Q: What surface of the target does this binder cover?

A: The target is a NYN domain-containing protein from Brassica. The binder, a nanobody, covers a strand, the loop that follows it and a neighboring helical surface. All structures and effects on binding here are computed rather than measured.

Q: These are the sequences, each numbered sequentially rather than by an antibody scheme.

Target: MTAKIHVWWDMKDCPVPEGIDALRVRPSIEGGFKEQGYSGPVSIAAYGDHKQTPEHLLRALSSTGVAVVHIRSG

Starting binder: EVQLLESGGGLVQAGDSLRLSCAASGRTSGILAMGWFRQAPGKEREFVAAISRIFGNTYYADSVKGRFTISRDNAKNTVYLQMNSLKPEDTAIYYCAANENTISTSEEYMRKADYWGQGTQVTVSS

Co-folded model of the target and the binder:
């Protein structure tokens, strides 16, 4: 049984750049772990202010299994 | 389980350039952000720059913006700090820092990094 990896993502400091497909974010992170021999579950939590993030971006991230967690910026 | 090794420090003249390297070894797949701090004698450790592995986002302290450039070679698990137009006030021990399983380049997160290198001395004489 392989231990679960939890990834914390601060979207304020590290937003998805324009031109980057939000649907590819989770596969890229998982691919890195698989390259190093990890085959267990990975959870990704993305913390950000929904009011400052485009709705289509939030939907794309959620559709690939990234947990989108709202935090107030003020 | 992750080791960080800095290199490239030395003694240079004001106006010179240096390139620092930080090589990560071990289980590096979970290293999603890396950065540099520096500490001059008698001063608190100061944030310099950070870069994310996933997007290549960079963040710089105001004191080095425009003079320093952080970059990453993913194939070598190495980050670089290109330091141009060096000044005597850049004299410090430069430390590499890395966080595991976190995507953030903020100073707050990098200051609490899981892994730190031993440091490399940069001395800039006037």
């Amino acid at each position: 049984m392989t231990a679960k990896i939890h990834v914390w993502w601060d979207m304020k400091d590290c937003p998805v750049p324009e031109g980057i497909d939000a649907l590819r974010v989770r596969p890229s992170i998982e691919g890195g772990f698989k390259e190093q021999g990890y085959s267990g579950p990975v959870s990704i939590a993305a913390y950000g202010d929904h009011k400052q993030t485009p709705e289509h971006l939030l939907r794309a991230l959620s559709s690939t299994g990234v947990a989108v967690v709202h935090i107030r910026s003020g | 389980e992750v080791q960080l090794l800095e290199s490239g420090g030395g003694l240079v003249q004001a106006g010179d350039s240096l390139r620092l390297s930080c090589a990560a070894s071990g289980r590096t797949s979970g290293i999603l952000a890396m950065g540099w701090f520096r500490q001059a004698p008698g001063k608190e450790r100061e944030f310099v720059a950070a870069i994310s592995r996933i997007f290549g986002n960079t963040y710089y302290a105001d004191s080095v913006k425009g003079r320093f450039t952080i970059s990453r070679d993913n194939a070598k698990n190495t980050v670089y700090l290109q330091m141009n137009s060096l000044k005597p006030e850049d004299t410090a021990i430069y430390y590499c820092a890395a966080n595991e399983n976190t995507i953030s380049t903020s100073e707050e997160y990098m200051r609490k990094a899981d892994y730190w290198g031993q440091g490399t001395q940069v001395t800039v004489s006037s």

How do they meet?

A: The binder's CDR3 pairs with the target's strand through backbone hydrogen bonds to Trp8 and Asp10. CDR2 lies over Trp9, the Cys14 to Pro17 stretch and the helical Val25 and Ile29, while CDR1 reaches Phe33 and Gln36.

Q: Taking substitutions in the binder, would Phe55→Val with Ser106→Leu improve on the starting design?

A: No, a large setback is predicted, with no reliable binding pose. Phe55 in CDR2 covers the target's Trp9, Pro15, Val16, Pro17 and Val25, whereas Ser106 in CDR3 only grazes Asp13. Valine may be too small for that hydrophobic patch, though the two effects cannot be separated.

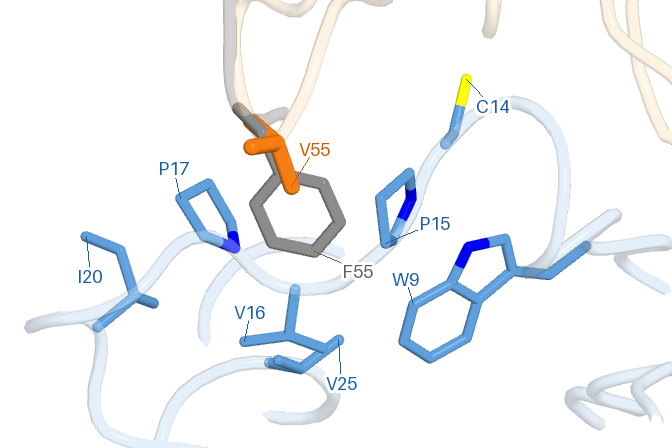
Phe55→Val laid onto the earlier pose near Trp9, Pro17 and Val25, with the old side chain gray, the new one orange and target residues blue. Dashes in these pictures mark polar contacts in a single prediction; the text goes by what most predictions agree on, which may be fewer bonds.

Q: Is Ile103→Ser with Tyr109→Val, both in CDR3, expected to increase affinity?

A: No, a large decrease is expected, and the model cannot place the binder with confidence. Ile103 rests against the target's Val7, Trp9 and Cys14 while its backbone pairs with the strand, and Tyr109 leans on Trp8. Both replacements remove nonpolar surface, which plausibly helps hold that pairing in place.

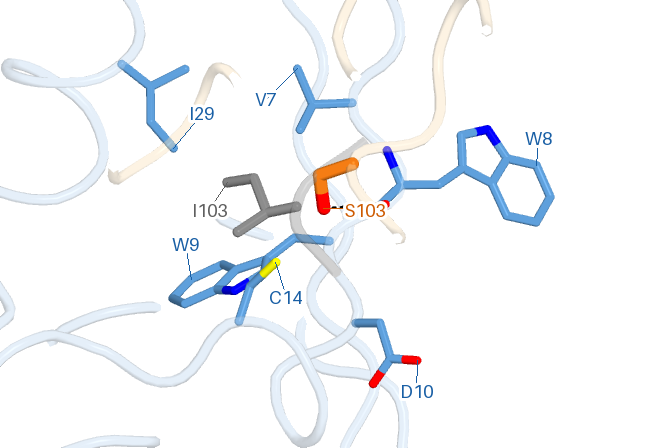
Ile103→Ser beside the target's Val7, Trp9 and Cys14.

Q: Does Gly26→Val with Ser29→Gly in CDR1 weaken binding?

A: Yes, it is predicted to be weaker. Val26 makes fuller contact with the target's Gln36, but Gly29 gives up serine's fit against Phe33 and its backbone hydrogen bond to Gln36. Binder Thr28 loses its bond to Gln36 too. New interactions, including a salt bridge from binder Arg53 to target Glu35, apparently fail to compensate.

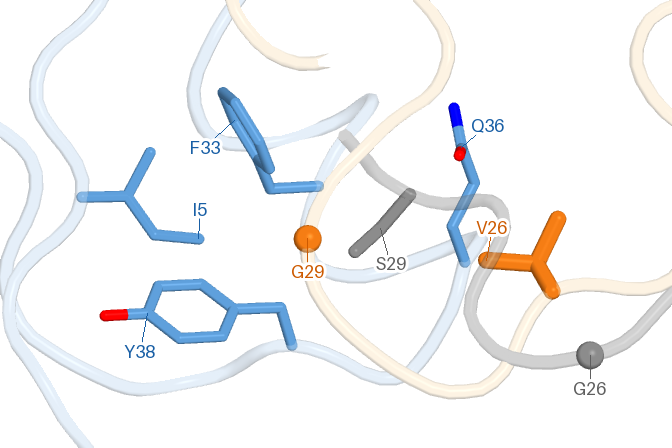
Ser29→Gly and Gly26→Val near the target's Phe33 and Gln36, with the old binder laid onto the new pose.

Q: Would switching to Thr102→Ile in CDR3 give a better design?

A: Yes, an improvement is predicted, and this variant becomes the current lead. Both side chains lie against the target's Trp8, so the contacts alone do not explain the gain. Isoleucine keeps threonine's strand-friendly branching and may offer the indole ring a better hydrophobic partner.

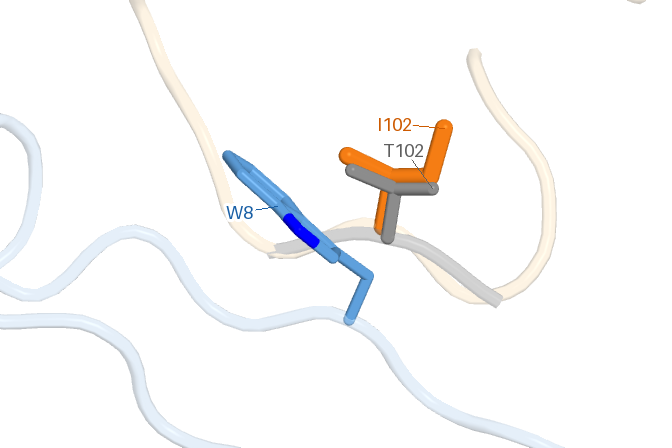
Thr102→Ile beside the target's Trp8.

Q: Is Asn57→Leu in CDR2 expected to raise affinity over that lead?

A: No, a large drop is expected, and no dependable pose emerges. Asn57 touches the target's Cys14 and hydrogen-bonds to the backbone of Pro15. Leucine is similar in size but its side chain cannot make that bond, which suggests this spot needs a polar group.

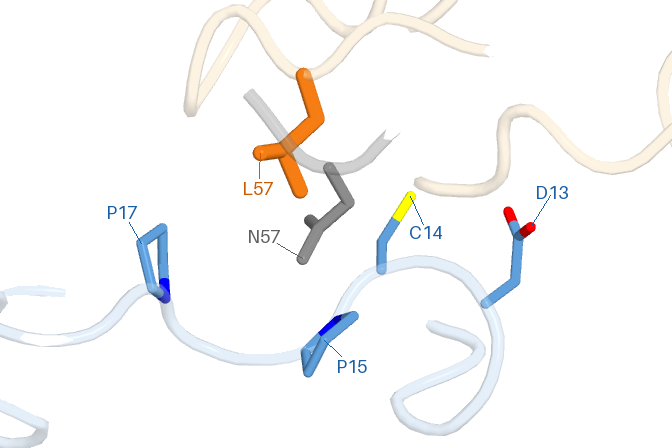
Asn57→Leu near the target's Cys14 and Pro15.

Q: Does Leu32→Lys in CDR1 make for a weaker binder?

A: No, predicted binding is about unchanged, and the lead stays. Contact with the target's Val7 gives way to a hydrogen bond with the backbone of its Ile29. Binder Ile103 also reaches that isoleucine, while Ile102 and Tyr109 lose Trp8. The gains and losses seem to cancel.

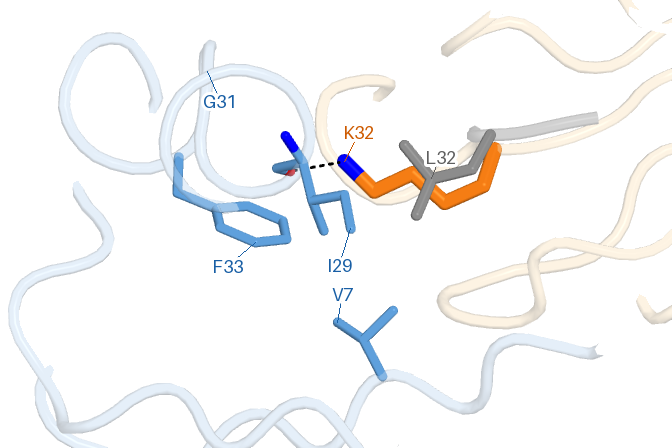
Leu32→Lys near the target's Val7, Ile29 and Phe33.

Q: Would Ile102→Val with Ile103→Asn in CDR3 improve on the current lead?

A: No, the prediction is a large setback. Val102 only brushes the target's Trp8. Asn103 keeps the backbone pairing and the contact with Trp9 but loses Val7 and Cys14, and CDR1 loses backbone bonds to Gln36. Strand pairing alone seems insufficient without hydrophobic side chains around it.

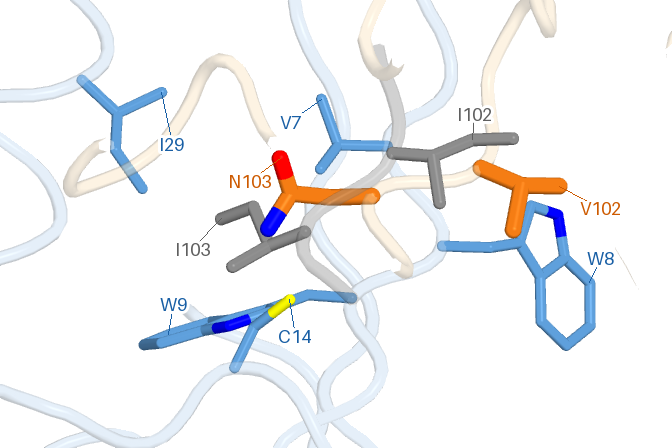
Ile103→Asn and Ile102→Val beside the target's Val7, Trp8, Trp9 and Cys14.

Q: Should Phe55→Glu with Tyr109→Phe increase affinity?

A: No, a large decrease is expected, with the binder's position left uncertain. In the lead, Phe55 sits among the target's Trp9, Pro17, Ile20 and Val25, where burying a charge would be costly. That seems a likelier cause than removing a hydroxyl from the ring beside Trp8, but neither substitution is isolated.

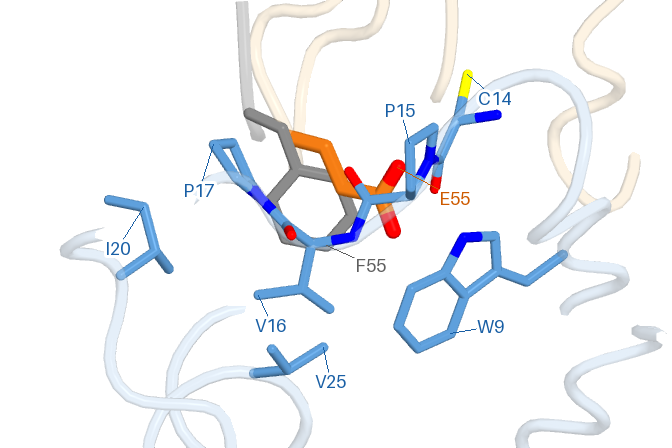
Phe55→Glu laid onto the earlier pose among the target's Trp9, Pro17, Ile20 and Val25.

Q: Does Phe55→Trp with Thr105→Ile weaken binding?

A: Yes, greatly, according to the prediction. Trp55 still meets the target's Trp9, Pro17 and Val25, but trades Ile20 for Cys14. Ile105 in CDR3 loosens threonine's contact with Cys14, and binder Asn57 loses its own. The larger ring may crowd its neighbors, a cost that new contacts with the target's Asp10 and Asp13 apparently do not cover.

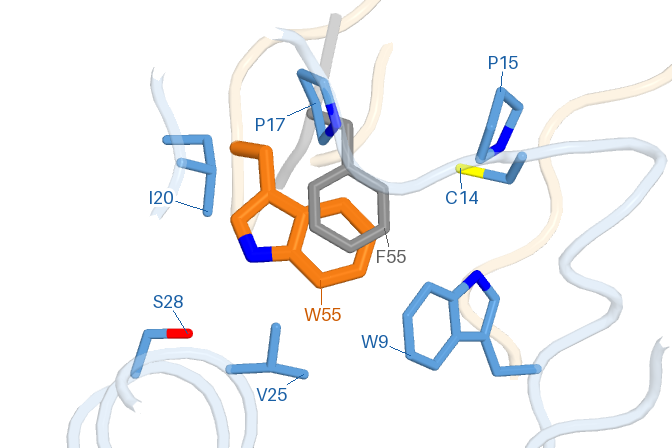
Phe55→Trp near the target's Trp9, Cys14, Pro17 and Val25.

Q: Would Ser29→Ile in CDR1 be a step up from the current lead?

A: No, it is modelled as a large step down. Isoleucine keeps the backbone bond to the target's Gln36 and reaches Tyr38, but loses serine's other hydrogen bond to Gln36 and its contact with Gly32. Binder Thr28 lets go of Gln36, and CDR3 loses contacts with Val7 and Trp8. Extra bulk here may shift the whole binder.

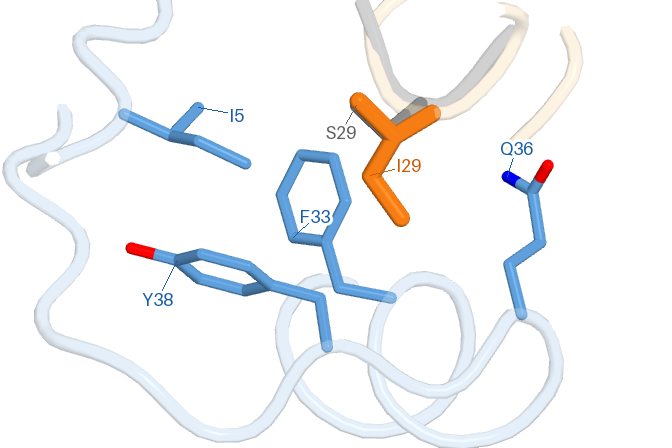
Ser29→Ile near the target's Phe33, Gln36 and Tyr38, with the old binder laid onto the new pose.

Q: Is Thr28→Gln in CDR1 expected to increase affinity?

A: No, a large decrease is expected. Threonine's backbone hydrogen bond to the target's Gln36 disappears, leaving glutamine in only faint contact. Binder Asn101 also loses Val7, and Ile102 and Tyr109 lose Trp8. Threonine may help set a loop shape that seats the rest of the interface.

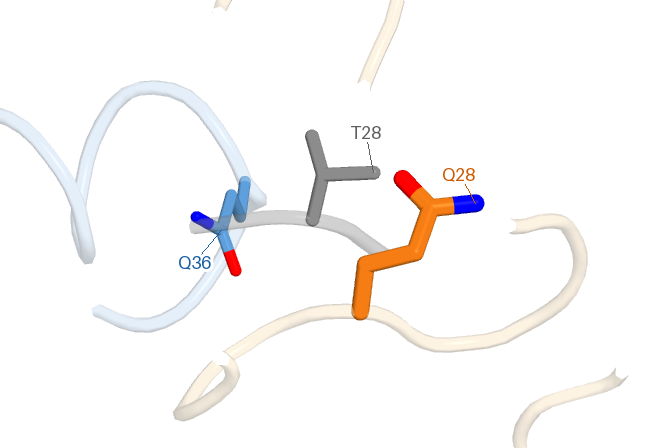
Thr28→Gln beside the target's Gln36.

Q: Does Ser29→Gly by itself weaken binding?

A: Yes, weaker binding is predicted. Glycine only skims the target's Gly32, Phe33 and Gln36, and serine's hydrogen bonds to Gln36 are gone. Binder Ile103 gains the target's Ile29, but Asn101 loses Val7. In this lead, serine appears to help anchor CDR1.

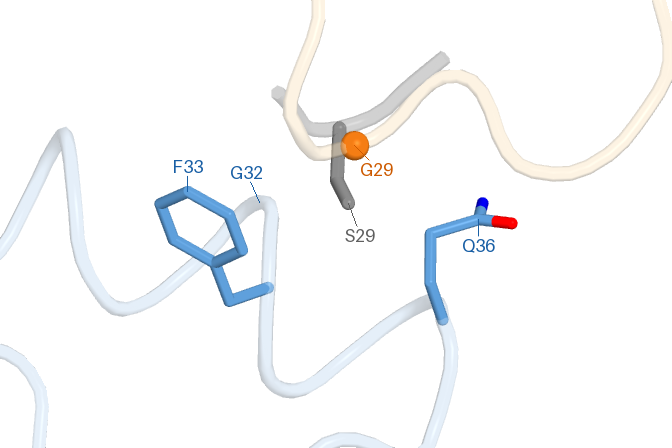
Ser29→Gly near the target's Gly32, Phe33 and Gln36.

Q: Would adopting Ser52→Asp with Thr105→Val give a better design?

A: Yes, an improvement is predicted, and both join Ile102 in the current lead. Asp52 in CDR2 settles against the target's Cys14, which serine only grazed. Val105 keeps Cys14 and adds contact and a backbone hydrogen bond with Asp13. Binder Ser106 also bonds to Asp13 and Asn57 closes on Pro15, although Tyr109 leaves Trp8. A closer fit around the target's loop probably explains the gain, which belongs to the pair.

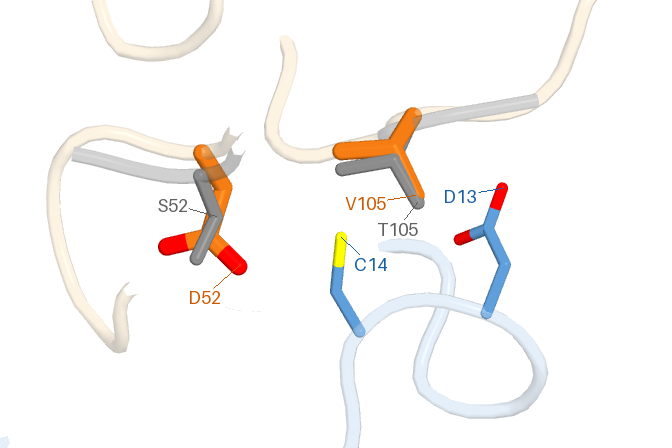
Thr105→Val and Ser52→Asp beside the target's Asp13 and Cys14.

Q: Is Val105→Ile expected to raise affinity further?

A: No, essentially no change is expected, so valine stays. Isoleucine makes the same backbone bond to the target's Asp13 and the same contacts with Asp13 and Cys14. Its extra carbon seems to find nothing useful. This tolerance also hints that Trp55 was the problem in the earlier pairing with Ile105, though the background differs.

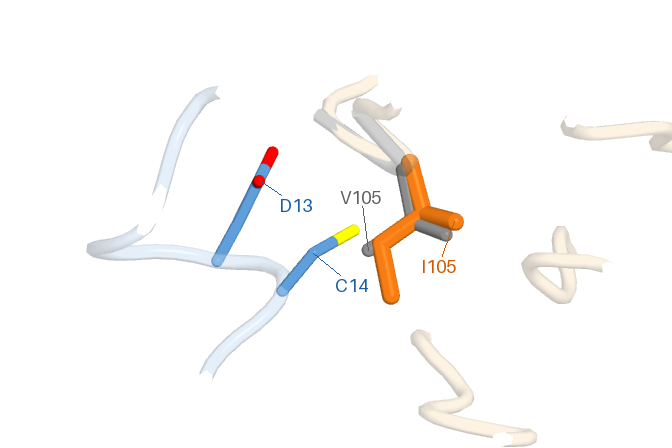
Val105→Ile beside the target's Asp13 and Cys14.

Q: Does Ser29→Gly with Tyr109→Ser weaken binding?

A: No, it is predicted to be stronger, and this variant becomes the current lead. Gly29 loses contact with the target's Phe33 but this time keeps the backbone bond to Gln36. Tyr109 was only brushing Asp10, and serine makes no lasting contact. Binder Ile54 gains target Ser28, Asn101 trades Val7 for Phe33, and Ile103 gains target Ile29, while binder Thr28 loses a bond to Gln36.

The smaller side chains may let the binder settle against the helical surface. Gly29 alone scored as a setback earlier, but the lead has since changed, so Ser109 cannot take sole credit.

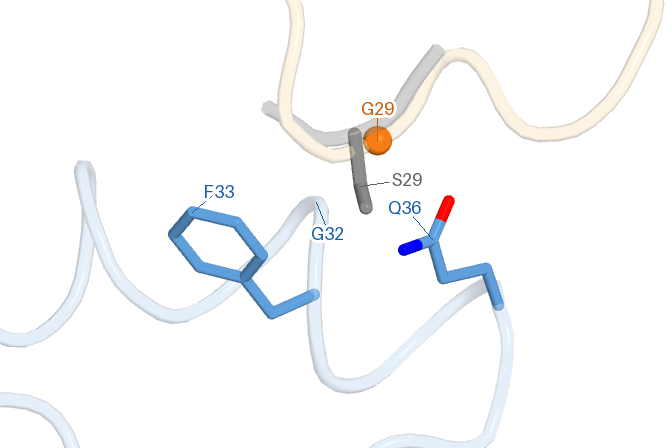
Ser29→Gly near the target's Gly32, Phe33 and Gln36.

Q: Would Phe55→Tyr with Asn57→Gly in CDR2 improve on that lead?

A: No, a large setback is predicted, with no trustworthy pose. Tyrosine brings a hydroxyl to the nonpolar patch of the target's Trp9, Val16, Pro17 and Val25, and glycine removes the side chain that bonds to Pro15's backbone. Given the result with Leu57, losing asparagine could be enough by itself.

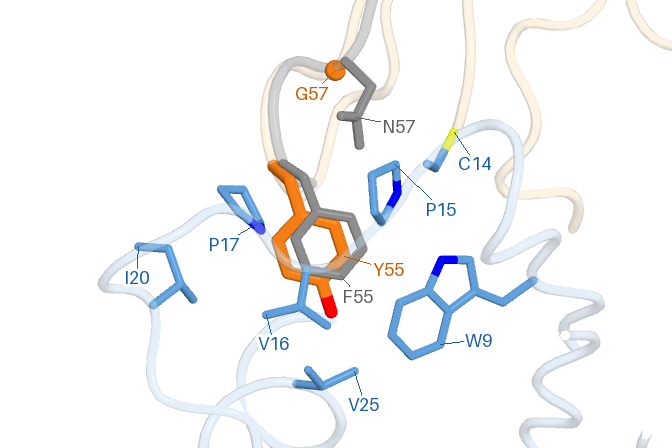
Phe55→Tyr and Asn57→Gly near the target's Trp9, Pro15, Pro17 and Val25.

Q: Is Ile103→Leu in CDR3 expected to increase affinity?

A: No, about the same affinity is expected, and isoleucine stays. Leucine preserves the backbone pairing and the contacts with the target's Trp9 and Cys14. It loses Val7 and Ile29, while binder Phe55 gains Pro15. Hydrophobic bulk seems to matter more here than exact branching.

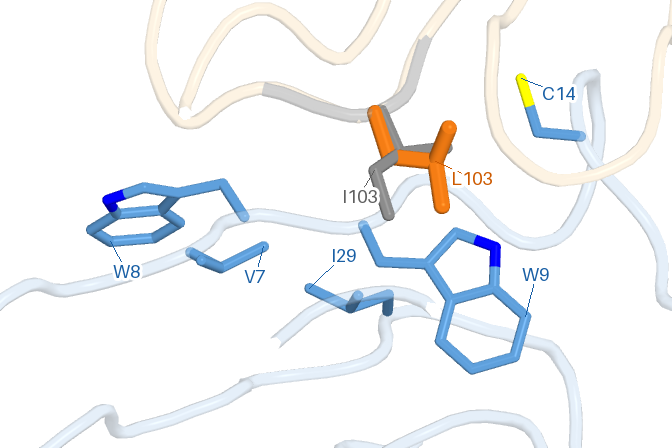
Ile103→Leu among the target's Val7, Trp9, Cys14 and Ile29.

Q: Which design comes out best overall?

A: The one carrying Ser29→Gly, Ser52→Asp, Thr102→Ile, Thr105→Val and Tyr109→Ser. It is predicted to bind far better than the starting design, with a confidently modelled interface.

Its sequence is: EVQLLESGGGLVQAGDSLRLSCAASGRTGGILAMGWFRQAPGKEREFVAAIDRIFGNTYYADSVKGRFTISRDNAKNTVYLQMNSLKPEDTAIYYCAANENIISVSEESMRKADYWGQGTQVTVSS

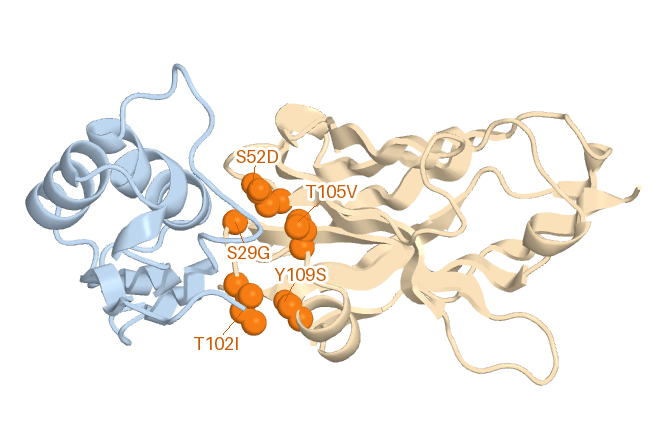
The final complex, with the target pale blue, the binder pale orange and side chains that differ from the start as orange spheres.

Q: What does this target want from a binder?

A: The predictions favor a CDR3 whose backbone pairs with the target's Trp8 and Asp10, supported by isoleucine at binder position 102 and isoleucine or leucine at 103. Around the target's Asp13 and Cys14, they favor Asp52 together with valine or isoleucine at 105, with binder residues 104 to 106 hydrogen-bonding to Asp13. In CDR2, they favor Phe55 on the hydrophobic patch around Trp9 and Asn57 bonding to the backbone of Pro15.

In CDR1, they favor Thr28 and a small residue at 29 that keeps a backbone bond to the target's Gln36, with glycine helping only in the later design that also has Ser109. They argue against bulk at binder positions 28 and 29, polar side chains at 103, and replacing Asn57 or Phe55, although every change to Phe55 and every polar one at 103 comes with a second substitution.